Engineer: A tyrosine in a loop, with an aspartate beside it and a strand close by, marks this site on a Streptomyces protein of the peptidase inhibitor family I36. The binder is a nanobody of 124 residues.

The target sequence is: MTSKRSKLSRTLAAVAITACSLFSASSTVAAQAGAPAAWECGEWSFCIYSGAGGTGSRLEMRDGVYDLGGVGGGVLDNNVHSVKNISGDAWCLYDYMGYEGLLTRIQDSYTGPISASIGEKVTSVQAC

The starting binder is: EVQLVESGGGLVQPGGSLRLSCAASGRISSNDIMGWYRQAPGKGRELVAGINLGGGTTGYADSVKGRFTISRDNAKNTLYLQMNSLRPEDTAVYYCAFSHLNTEGKNYRIRYYWGQGTLVTVSS

This is the structural model for those sequences.
């Protein structure tokens, strides 16, 4: 059975720069100041990002996710704009949950953008 | 550390039924999705059925739709797979998987706990 998550909403986590960067008397403000560096991805992992250039929300995987809508409040469901594949395997992106509706294949060692017409449909991913 | 134990496999004739269970022991800190996978000899491991904890949404491989049903008992921390109308091509080792989601701000890392598997043989 193929189930398609709704494409009606996109929630991007806002990077909150804490007031500590403006008012701390004794804290290391730089340590609290920013979003993580772009393109962070653990060894042997496949990472997808809600923002361009390896930014925004990140999901790091070593095994397939059959329903992105069920992970992290669905923040990456239909909301993938860049990817980094350092897993050692190719990874396939799918339109429907359960690894159905192949959209594209991401070769090992690829780091870069995903077109909006593809990334805004992605609901499941797995090594392929 | 979470350990998963599958049970309920065995030998059954075509057309028969089996119910697989996957009991989780130990602490589960985050569990957004879970599923049953199978691996036949000489083949890769494939998704059979998945269930999303947050919404109760289920998904099935085309080859098992209408025959298999995934379900969960939250009180027992147990995942089930009811397999009906079994066919010889359903013969495989069946594994359950529970997700573990690490969250740090807007960043997520998902990892799976896997059982050791339970053998299902469908043969006349």
């Amino acid at each position: 059975m193929t189930s398609k998550r709704s494409k009606l909403s996109r929630t991007l986590a806002a990077v909150a720069i804490t007031a500590c960067s403006l008012f701390s008397a004794s804290s290391t403000v730089a340590a609290q100041a920013g979003a993580p560096a772009a393109w962070e991805c653990g060894e042997w992992s496949f990472c997808i990002y809600s923002g361009a250039g390896g930014t925004g929300s990140r999901l790091e995987m070593r095994d397939g996710v059959y329903d992105l809508g069920g992970v992290g409040g669905g923040v990456l469901d239909n909301n993938v704009h860049s990817v980094k594949n350092i897993s050692g395997d190719a990874w396939c992106l799918y339109d429907y949950m359960g690894y159905e509706g192949l959209l594209t294949r991401i070769q090992d060692s690829y780091t870069g953008p995903i077109s909006a017409s593809i990334g805004e449909k992605v609901t499941s991913v797995q090594a392929c | 550390e979470v350990q998963l134990v599958e049970s309920g496999g065995g030998l059954v004739q075509p057309g028969g039924s089996l119910r697989l269970s996957c009991a989780a022991s130990g602490r589960i800190s985050s569990n957004d999705i879970m599923g049953w996978y199978r691996q036949a000899p000489g083949k890769g491991r494939e998704l059979v059925a998945g269930i999303n904890l947050g919404g109760g949404t289920t998904g099935y491989a085309d080859s098992v739709k209408g025959r298999f049903t995934i379900s969960r008992d939250n009180a027992k921390n147990t995942l089930y797979l009811q397999m009906n109308s079994l066919r010889p091509e359903d013969t495989a080792v069946y594994y359950c998987a529970f997700s573990h989601l690490n969250t740090e701000g807007k960043n997520y890392r998902i990892r799976y706990y896997w059982g050791q598997g339970t053998l299902v043989t469908v043969s006349s």

Numbering runs sequentially along each chain, with no antibody scheme. How do the two meet?

Analyst: Every structure and binding change here is a computed prediction, not a measurement. The binder's CDR3 runs along the target strand from Arg58 to Met61, joined by backbone hydrogen bonds. CDR1, CDR2 and part of the framework gather around that tyrosine, target Tyr66. Each step makes one swap in the template, meaning the best design so far.

Engineer: Binder Arg111 forms a salt bridge with target Glu60 and lies against target Arg62, despite their like charges. How would binding shift with Arg111 to His?

Analyst: It is predicted to weaken sharply, so the template stays. Histidine finds no steady contact, and binder Lys106 loses some of its own. The salt bridge probably outweighs any repulsion from Arg62, and a shorter, mostly neutral side chain cannot replace it.

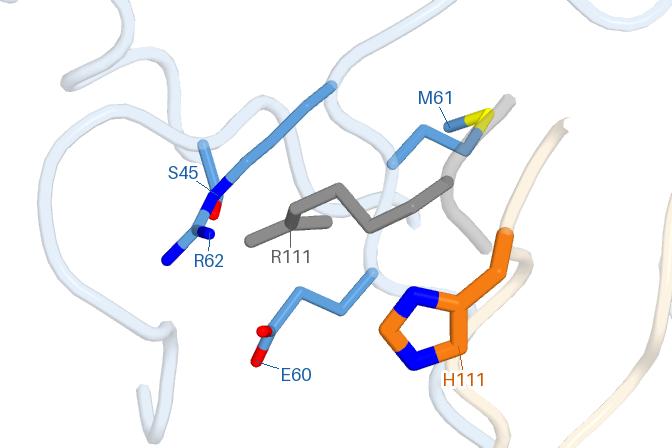
Binder Arg111 to His, with the old side chain in gray, the new in orange, and target Ser45, Glu60, Met61 and Arg62 in blue. Here and below, any dashes link polar atoms that lie close in one sampled model; the text follows the consensus of the predictions, so the two can differ.

Engineer: In CDR2, binder Thr57 rests on target Met97. Does Thr57 to Ser undermine what the template does well?

Analyst: No, it is predicted to keep pace, though it is not adopted. Serine, one methyl group smaller, leaves Met97 and only grazes target Asp67, suggesting that the Met97 contact contributes little.

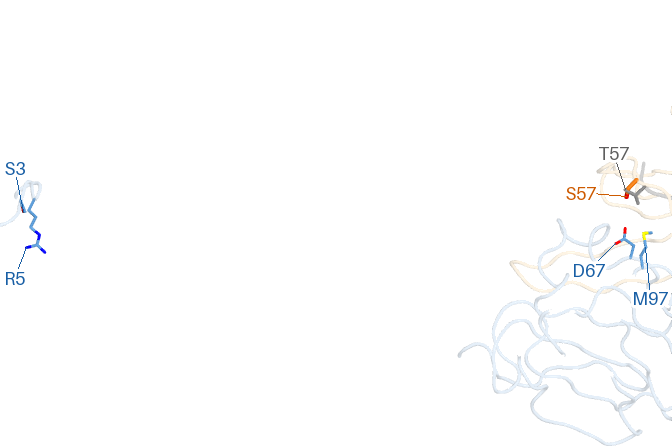
Binder Thr57 to Ser, with target Ser3, Arg5, Asp67 and Met97.

Engineer: Back at binder Arg111, with its bridge to target Glu60, is Arg111 to Pro expected to increase affinity?

Analyst: No, a large decrease is expected. The variant cannot be placed reliably on the target, so its contacts are unknown. Proline removes the charge and constrains the backbone, which may distort the neighboring strand pairing.

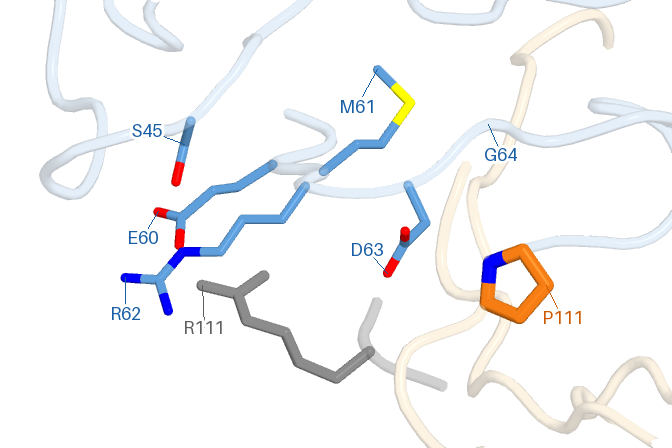
Binder Arg111 to Pro, overlaid on the earlier design's pose, with target Ser45 and Glu60 through Gly64.

Engineer: In CDR1, binder Ile33 sits against target Tyr66, Gly70 and Val71. Would Ile33 to Leu compromise the binder's hold?

Analyst: Unlikely; the predicted hold tightens, and this becomes the template. Leucine touches the same three residues, while binder Asn52 loses a backbone hydrogen bond to Tyr66 and binder Lys106 leaves target Gly56. The contacts don't explain the gain, though leucine's different branching may fit this loop better.

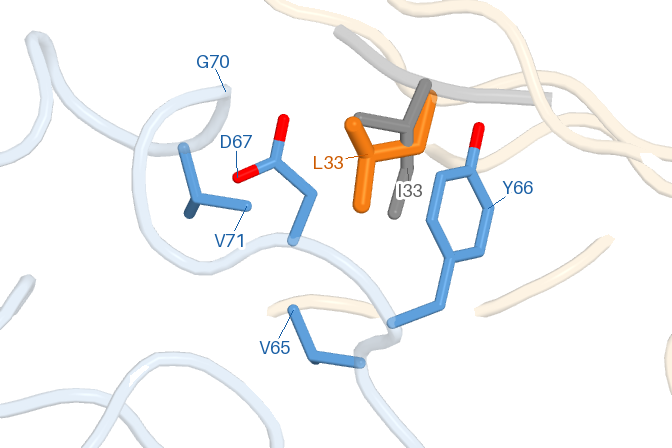
Binder Ile33 to Leu, with target Val65, Tyr66, Asp67, Gly70 and Val71.

Engineer: Binder Lys106 touches target Ser57 and pairs backbones with target Arg58. Is Lys106 to Asn an improvement or a regression?

Analyst: Neither; predicted binding is on par, and lysine stays. Asparagine keeps both interactions, so this part of CDR3 probably relies more on its backbone than on its charge.

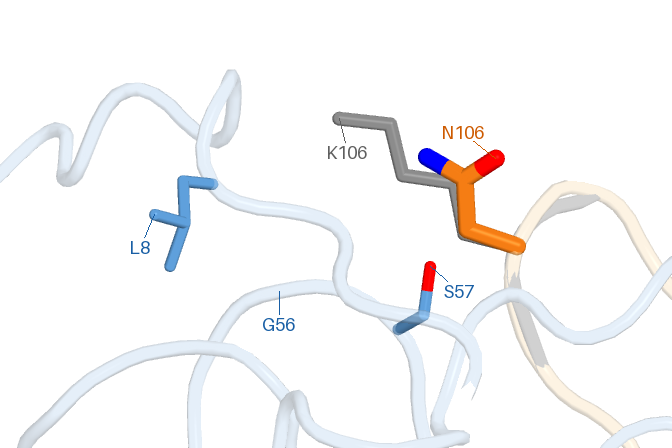
Binder Lys106 to Asn, with target Leu8, Gly56 and Ser57.

Engineer: Binder Gly50, in CDR2, just brushes target Tyr66. How would binding shift with Gly50 to Tyr?

Analyst: It would weaken greatly, by the prediction. The new ring reaches target Tyr66 and Met97, but binder Leu33 loses target Tyr66, Gly70 and Val71. Glycine seems to leave room that the target loop needs in order to settle against CDR1.

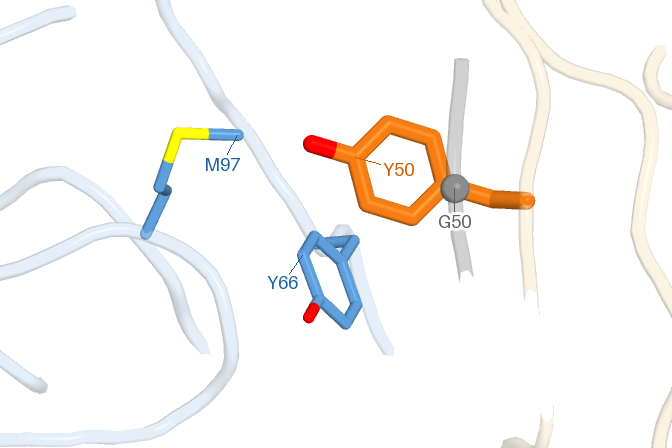
Binder Gly50 to Tyr, with target Tyr66 and Met97.

Engineer: Binder Arg111 still meets target Glu60 and Arg62. Does Arg111 to Tyr undermine the template?

Analyst: Yes, predicted binding falls. Tyrosine makes no lasting contact, presumably because an uncharged ring is a poor substitute opposite a carboxylate. Binder Arg109 takes up a salt bridge with Glu60, which may cushion the loss.

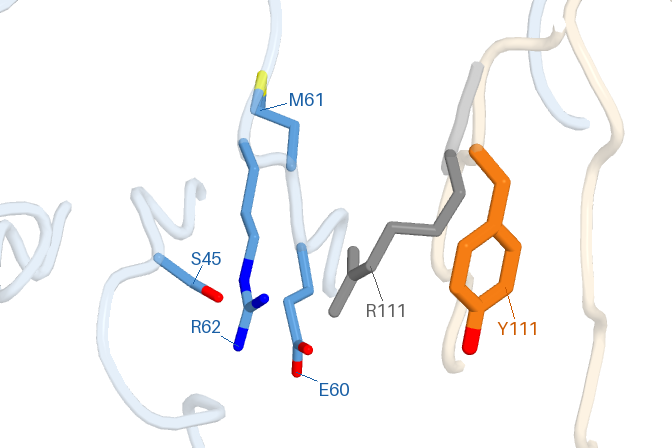
Binder Arg111 to Tyr, with target Ser45, Glu60, Met61 and Arg62.

Engineer: Next door, binder Tyr112 lies against target Asp63 and hydrogen bonds to the backbone of target Gly64. Is Tyr112 to Asn expected to increase affinity?

Analyst: No, a decrease is expected. Asparagine keeps both interactions, and binder Tyr37 gains a hydrogen bond to target Tyr99. However, binder Leu33, Asn52 and Thr57 lose contacts with target Val71, Asp67 and Met97, respectively. The ring's bulk may help seat the wider interface.

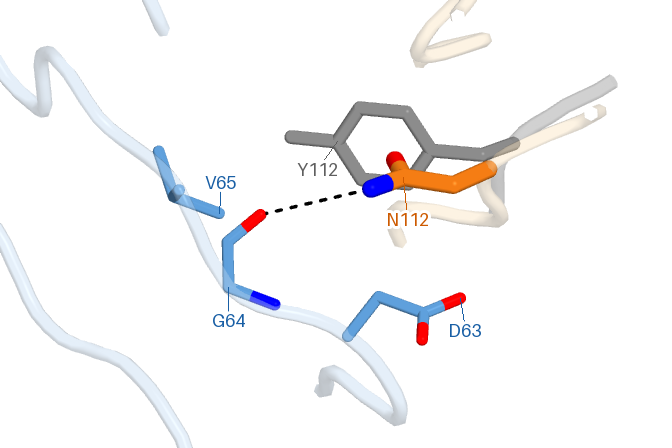
Binder Tyr112 to Asn, with target Asp63, Gly64 and Val65.

Engineer: Binder Thr57 touches target Met97 in the template. Would Thr57 to Ile compromise the hold?

Analyst: Unlikely; the modelled hold stays about the same, and threonine remains. Isoleucine keeps the Met97 contact. Since a smaller polar residue and a larger nonpolar one both make little difference, this position looks tolerant.

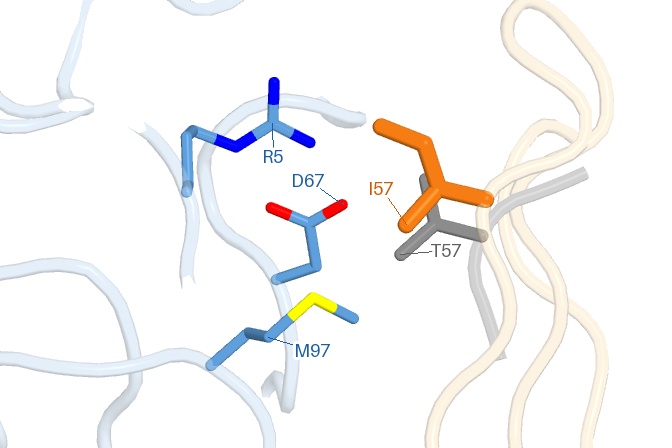
Binder Thr57 to Ile, with target Arg5, Asp67 and Met97.

Engineer: Binder Ile110 nestles among target Leu59, Met61, Val65 and Val71, and pairs backbones with target Glu60. Is Ile110 to Asp an improvement or a regression?

Analyst: A large regression in predicted binding, with no trustworthy arrangement of the complex. The likely cause is that aspartate would put a charge into a hydrophobic patch, shedding water without finding a positive partner.

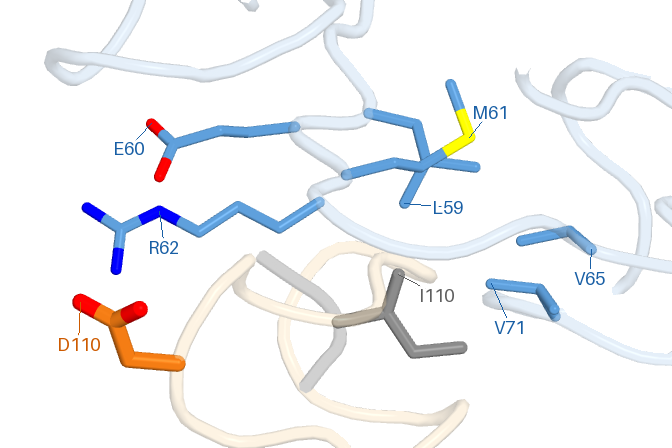
Binder Ile110 to Asp, overlaid on the earlier design's pose, with target Leu59 through Arg62, Val65 and Val71.

Engineer: Binder Leu33 meets target Tyr66, Gly70 and Val71. How would binding shift with Leu33 to Phe?

Analyst: It is predicted to become much weaker. Phenylalanine retains only Tyr66, and binder Met34 and Ile51 lose their backbone hydrogen bonds to that tyrosine. New contacts elsewhere, including a salt bridge from binder Lys65 to target Glu100, do not compensate. The ring is probably too bulky for this space.

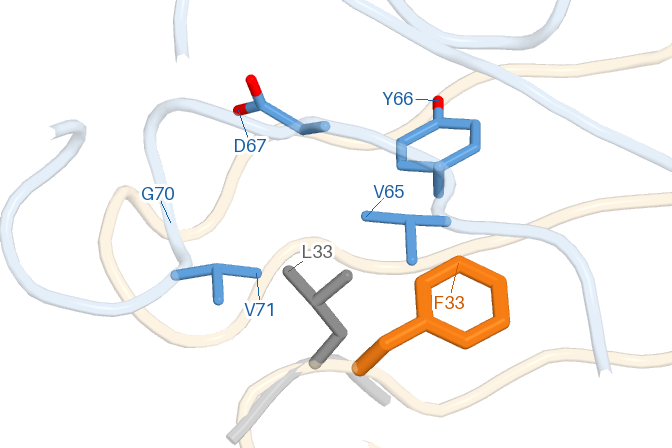
Binder Leu33 to Phe, with target Val65, Tyr66, Asp67, Gly70 and Val71.

Engineer: Binder Tyr112 has its contacts with target Asp63 and Gly64. Does Tyr112 to Gly undermine the template?

Analyst: Yes, predicted binding suffers badly. Glycine offers only a backbone hydrogen bond to Asp63, and binder Leu33 and Thr57 again lose target Val71 and Met97. The drop exceeds asparagine's, which suggests that side chain surface matters here.

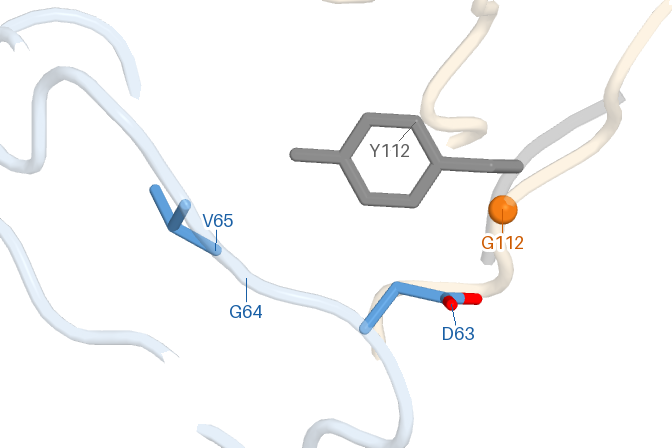
Binder Tyr112 to Gly, with target Asp63, Gly64 and Val65.

Engineer: Binder Thr58, in CDR2, has no stable contact with the target. Is Thr58 to Tyr expected to increase affinity?

Analyst: No, a steep decrease is expected. Tyrosine finds no partner either, but the binder shifts position. Its Leu33 leaves target Gly70 and Val71, and its Met34 loses the hydrogen bond to target Tyr66. The effect looks indirect, and the contacts don't reveal what drives the shift.

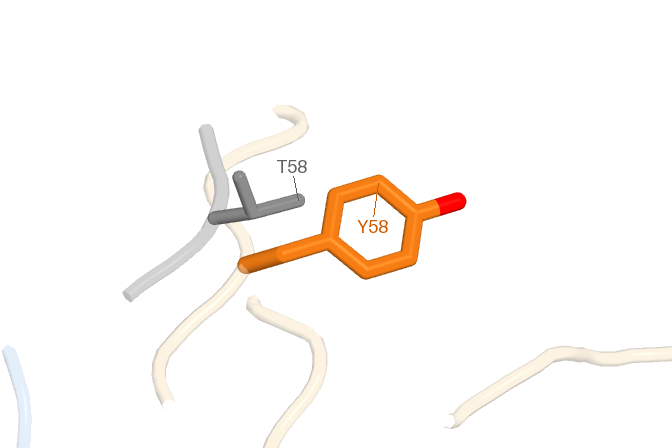
Binder Thr58 to Tyr, with no target residue near enough to draw.

Engineer: Consider binder Leu33 again, against target Tyr66, Gly70 and Val71. Would Leu33 to Ser compromise the hold?

Analyst: Yes, the predicted hold loosens. Serine makes no steady contact and the binder moves, with its Met34 and Ile51 losing their bonds to Tyr66 and its Leu47 leaving target Tyr99. Taken with phenylalanine, this points to a need for a medium-sized aliphatic side chain.

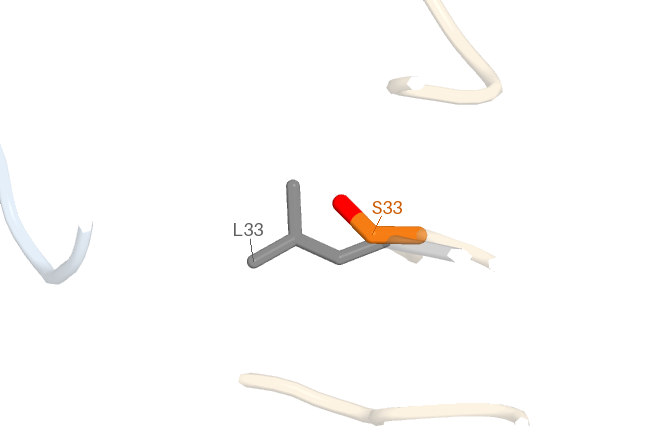
Binder Leu33 to Ser, with the old binder overlaid on the new pose and no target residue near enough to draw.

Engineer: Binder Arg109 leans on target Glu60. Is Arg109 to His an improvement or a regression?

Analyst: A large predicted regression. Histidine still touches Glu60, but binder Arg111 loses its salt bridge there and binder Ile110 leaves target Met61, despite new hydrogen bonds elsewhere in CDR3. Arg109 may matter by keeping its neighbors in position.

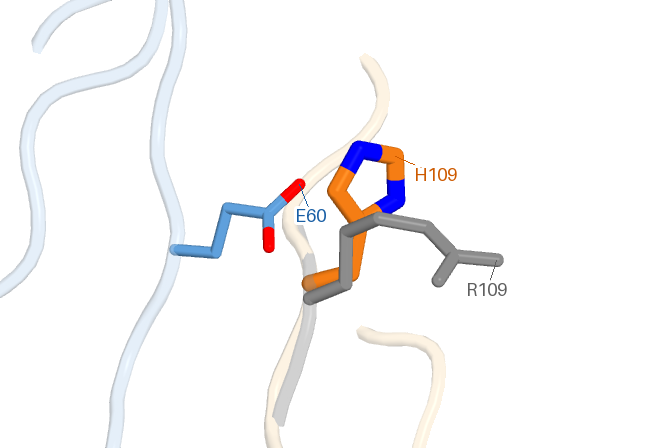
Binder Arg109 to His, with target Glu60.

Engineer: Binder Ile51, in CDR2, hydrogen bonds through its backbone to target Tyr66. How would binding shift with Ile51 to Gly?

Analyst: It is expected to weaken severely. That bond survives, though binder Asn52 loses its hydrogen bond to target Asp67. This seems too little to explain the drop; the isoleucine side chain may support the shape of CDR2, which glycine would leave more flexible.

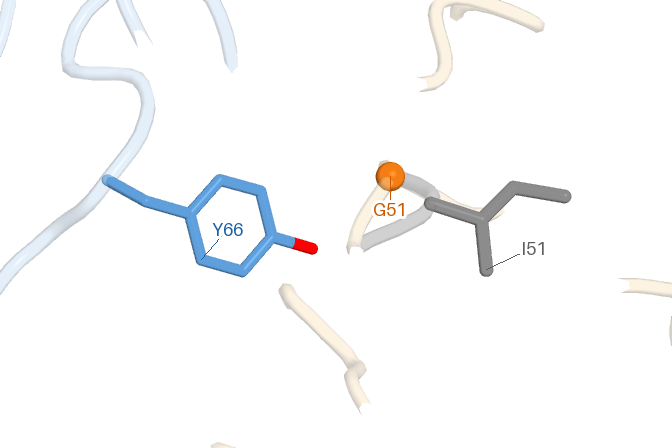
Binder Ile51 to Gly, with target Tyr66.

Engineer: Binder Tyr112 still rests on target Asp63 and bonds to the backbone of target Gly64. Does Tyr112 to Trp undermine what the template does well?

Analyst: No, it is predicted to build on it, and Trp112 joins Leu33 in the template. Tryptophan keeps both interactions and also reaches target Tyr66. Binder Tyr37 bonds to target Tyr99 and binder Lys106 regains target Gly56, while binder Leu33 trades target Val71 for Asp67 and binder Thr57 leaves target Met97. The larger ring probably helps by spanning the loop, consistent with the losses from smaller residues.

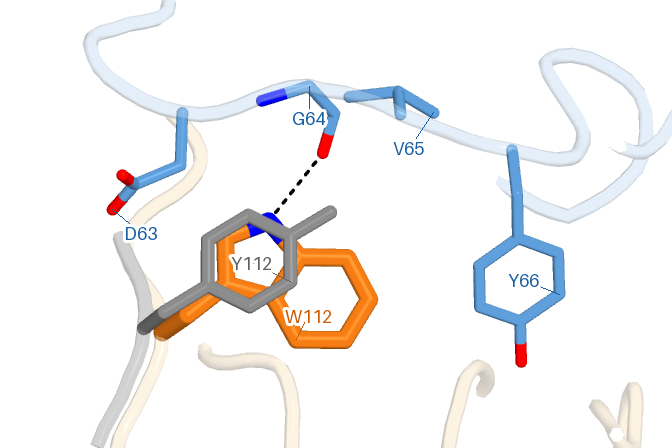
Binder Tyr112 to Trp, with target Asp63, Gly64, Val65 and Tyr66.

Engineer: Binder Lys106 now touches target Gly56 and Ser57, with backbone hydrogen bonds to target Ser57 and Arg58. On this template, is Lys106 to Asn expected to increase affinity?

Analyst: No, little change is expected, and lysine stays. Asparagine gives up Gly56 and the Ser57 hydrogen bond, but still touches Ser57 and pairs with Arg58. As in the earlier step, the backbone pairing appears to be what counts.

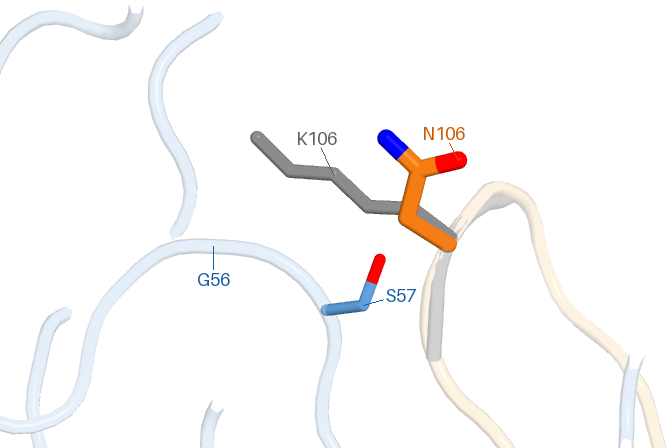
Binder Lys106 to Asn, with target Gly56 and Ser57.

Engineer: Which design comes out best overall?

Analyst: The one carrying Ile33 to Leu and Tyr112 to Trp. It is predicted to bind far better than the start, and its interface is modelled with confidence.

Its sequence is: EVQLVESGGGLVQPGGSLRLSCAASGRISSNDLMGWYRQAPGKGRELVAGINLGGGTTGYADSVKGRFTISRDNAKNTLYLQMNSLRPEDTAVYYCAFSHLNTEGKNYRIRWYWGQGTLVTVSS

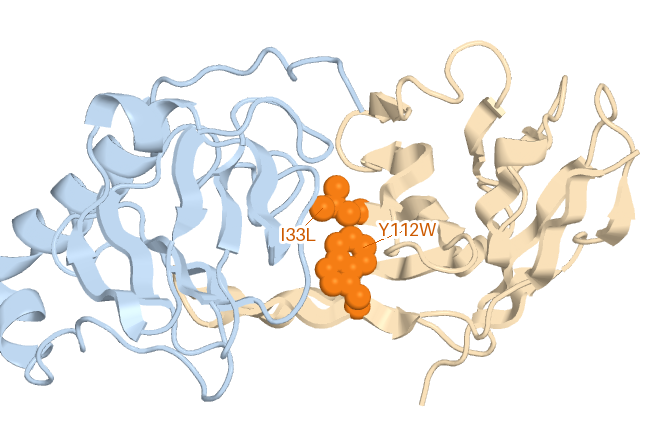
The whole final complex, with the target in pale blue, the binder in pale orange, and the changed side chains, Leu33 and Trp112, as orange spheres.

Engineer: What does this target want from a binder?

Analyst: The predictions favor a CDR3 that pairs backbones with target Arg58 and Glu60, through binder positions 106, 108 and 110. Along it they favor hydrophobic Ile110 facing target Leu59, Met61 and Val65, positive Arg111 bridging to target Glu60, and Arg109 retained beside them. Binder position 112 does best with a large aromatic, tryptophan above tyrosine.

Around target Tyr66, they favor a medium aliphatic residue at binder position 33, preferably leucine, with backbone hydrogen bonds from binder Met34 and Ile51. Binder positions 57 and 106 tolerate the swaps tried, without gain.

In the binder, the predictions argue against a negative charge at 110, replacing the arginines at 109 or 111, shrinking 33, 51 or 112, and putting bulky rings at 33, 50 or 58. They favor added bulk only where it reaches more of the target while leaving the strand pairing and the fit around Tyr66 intact.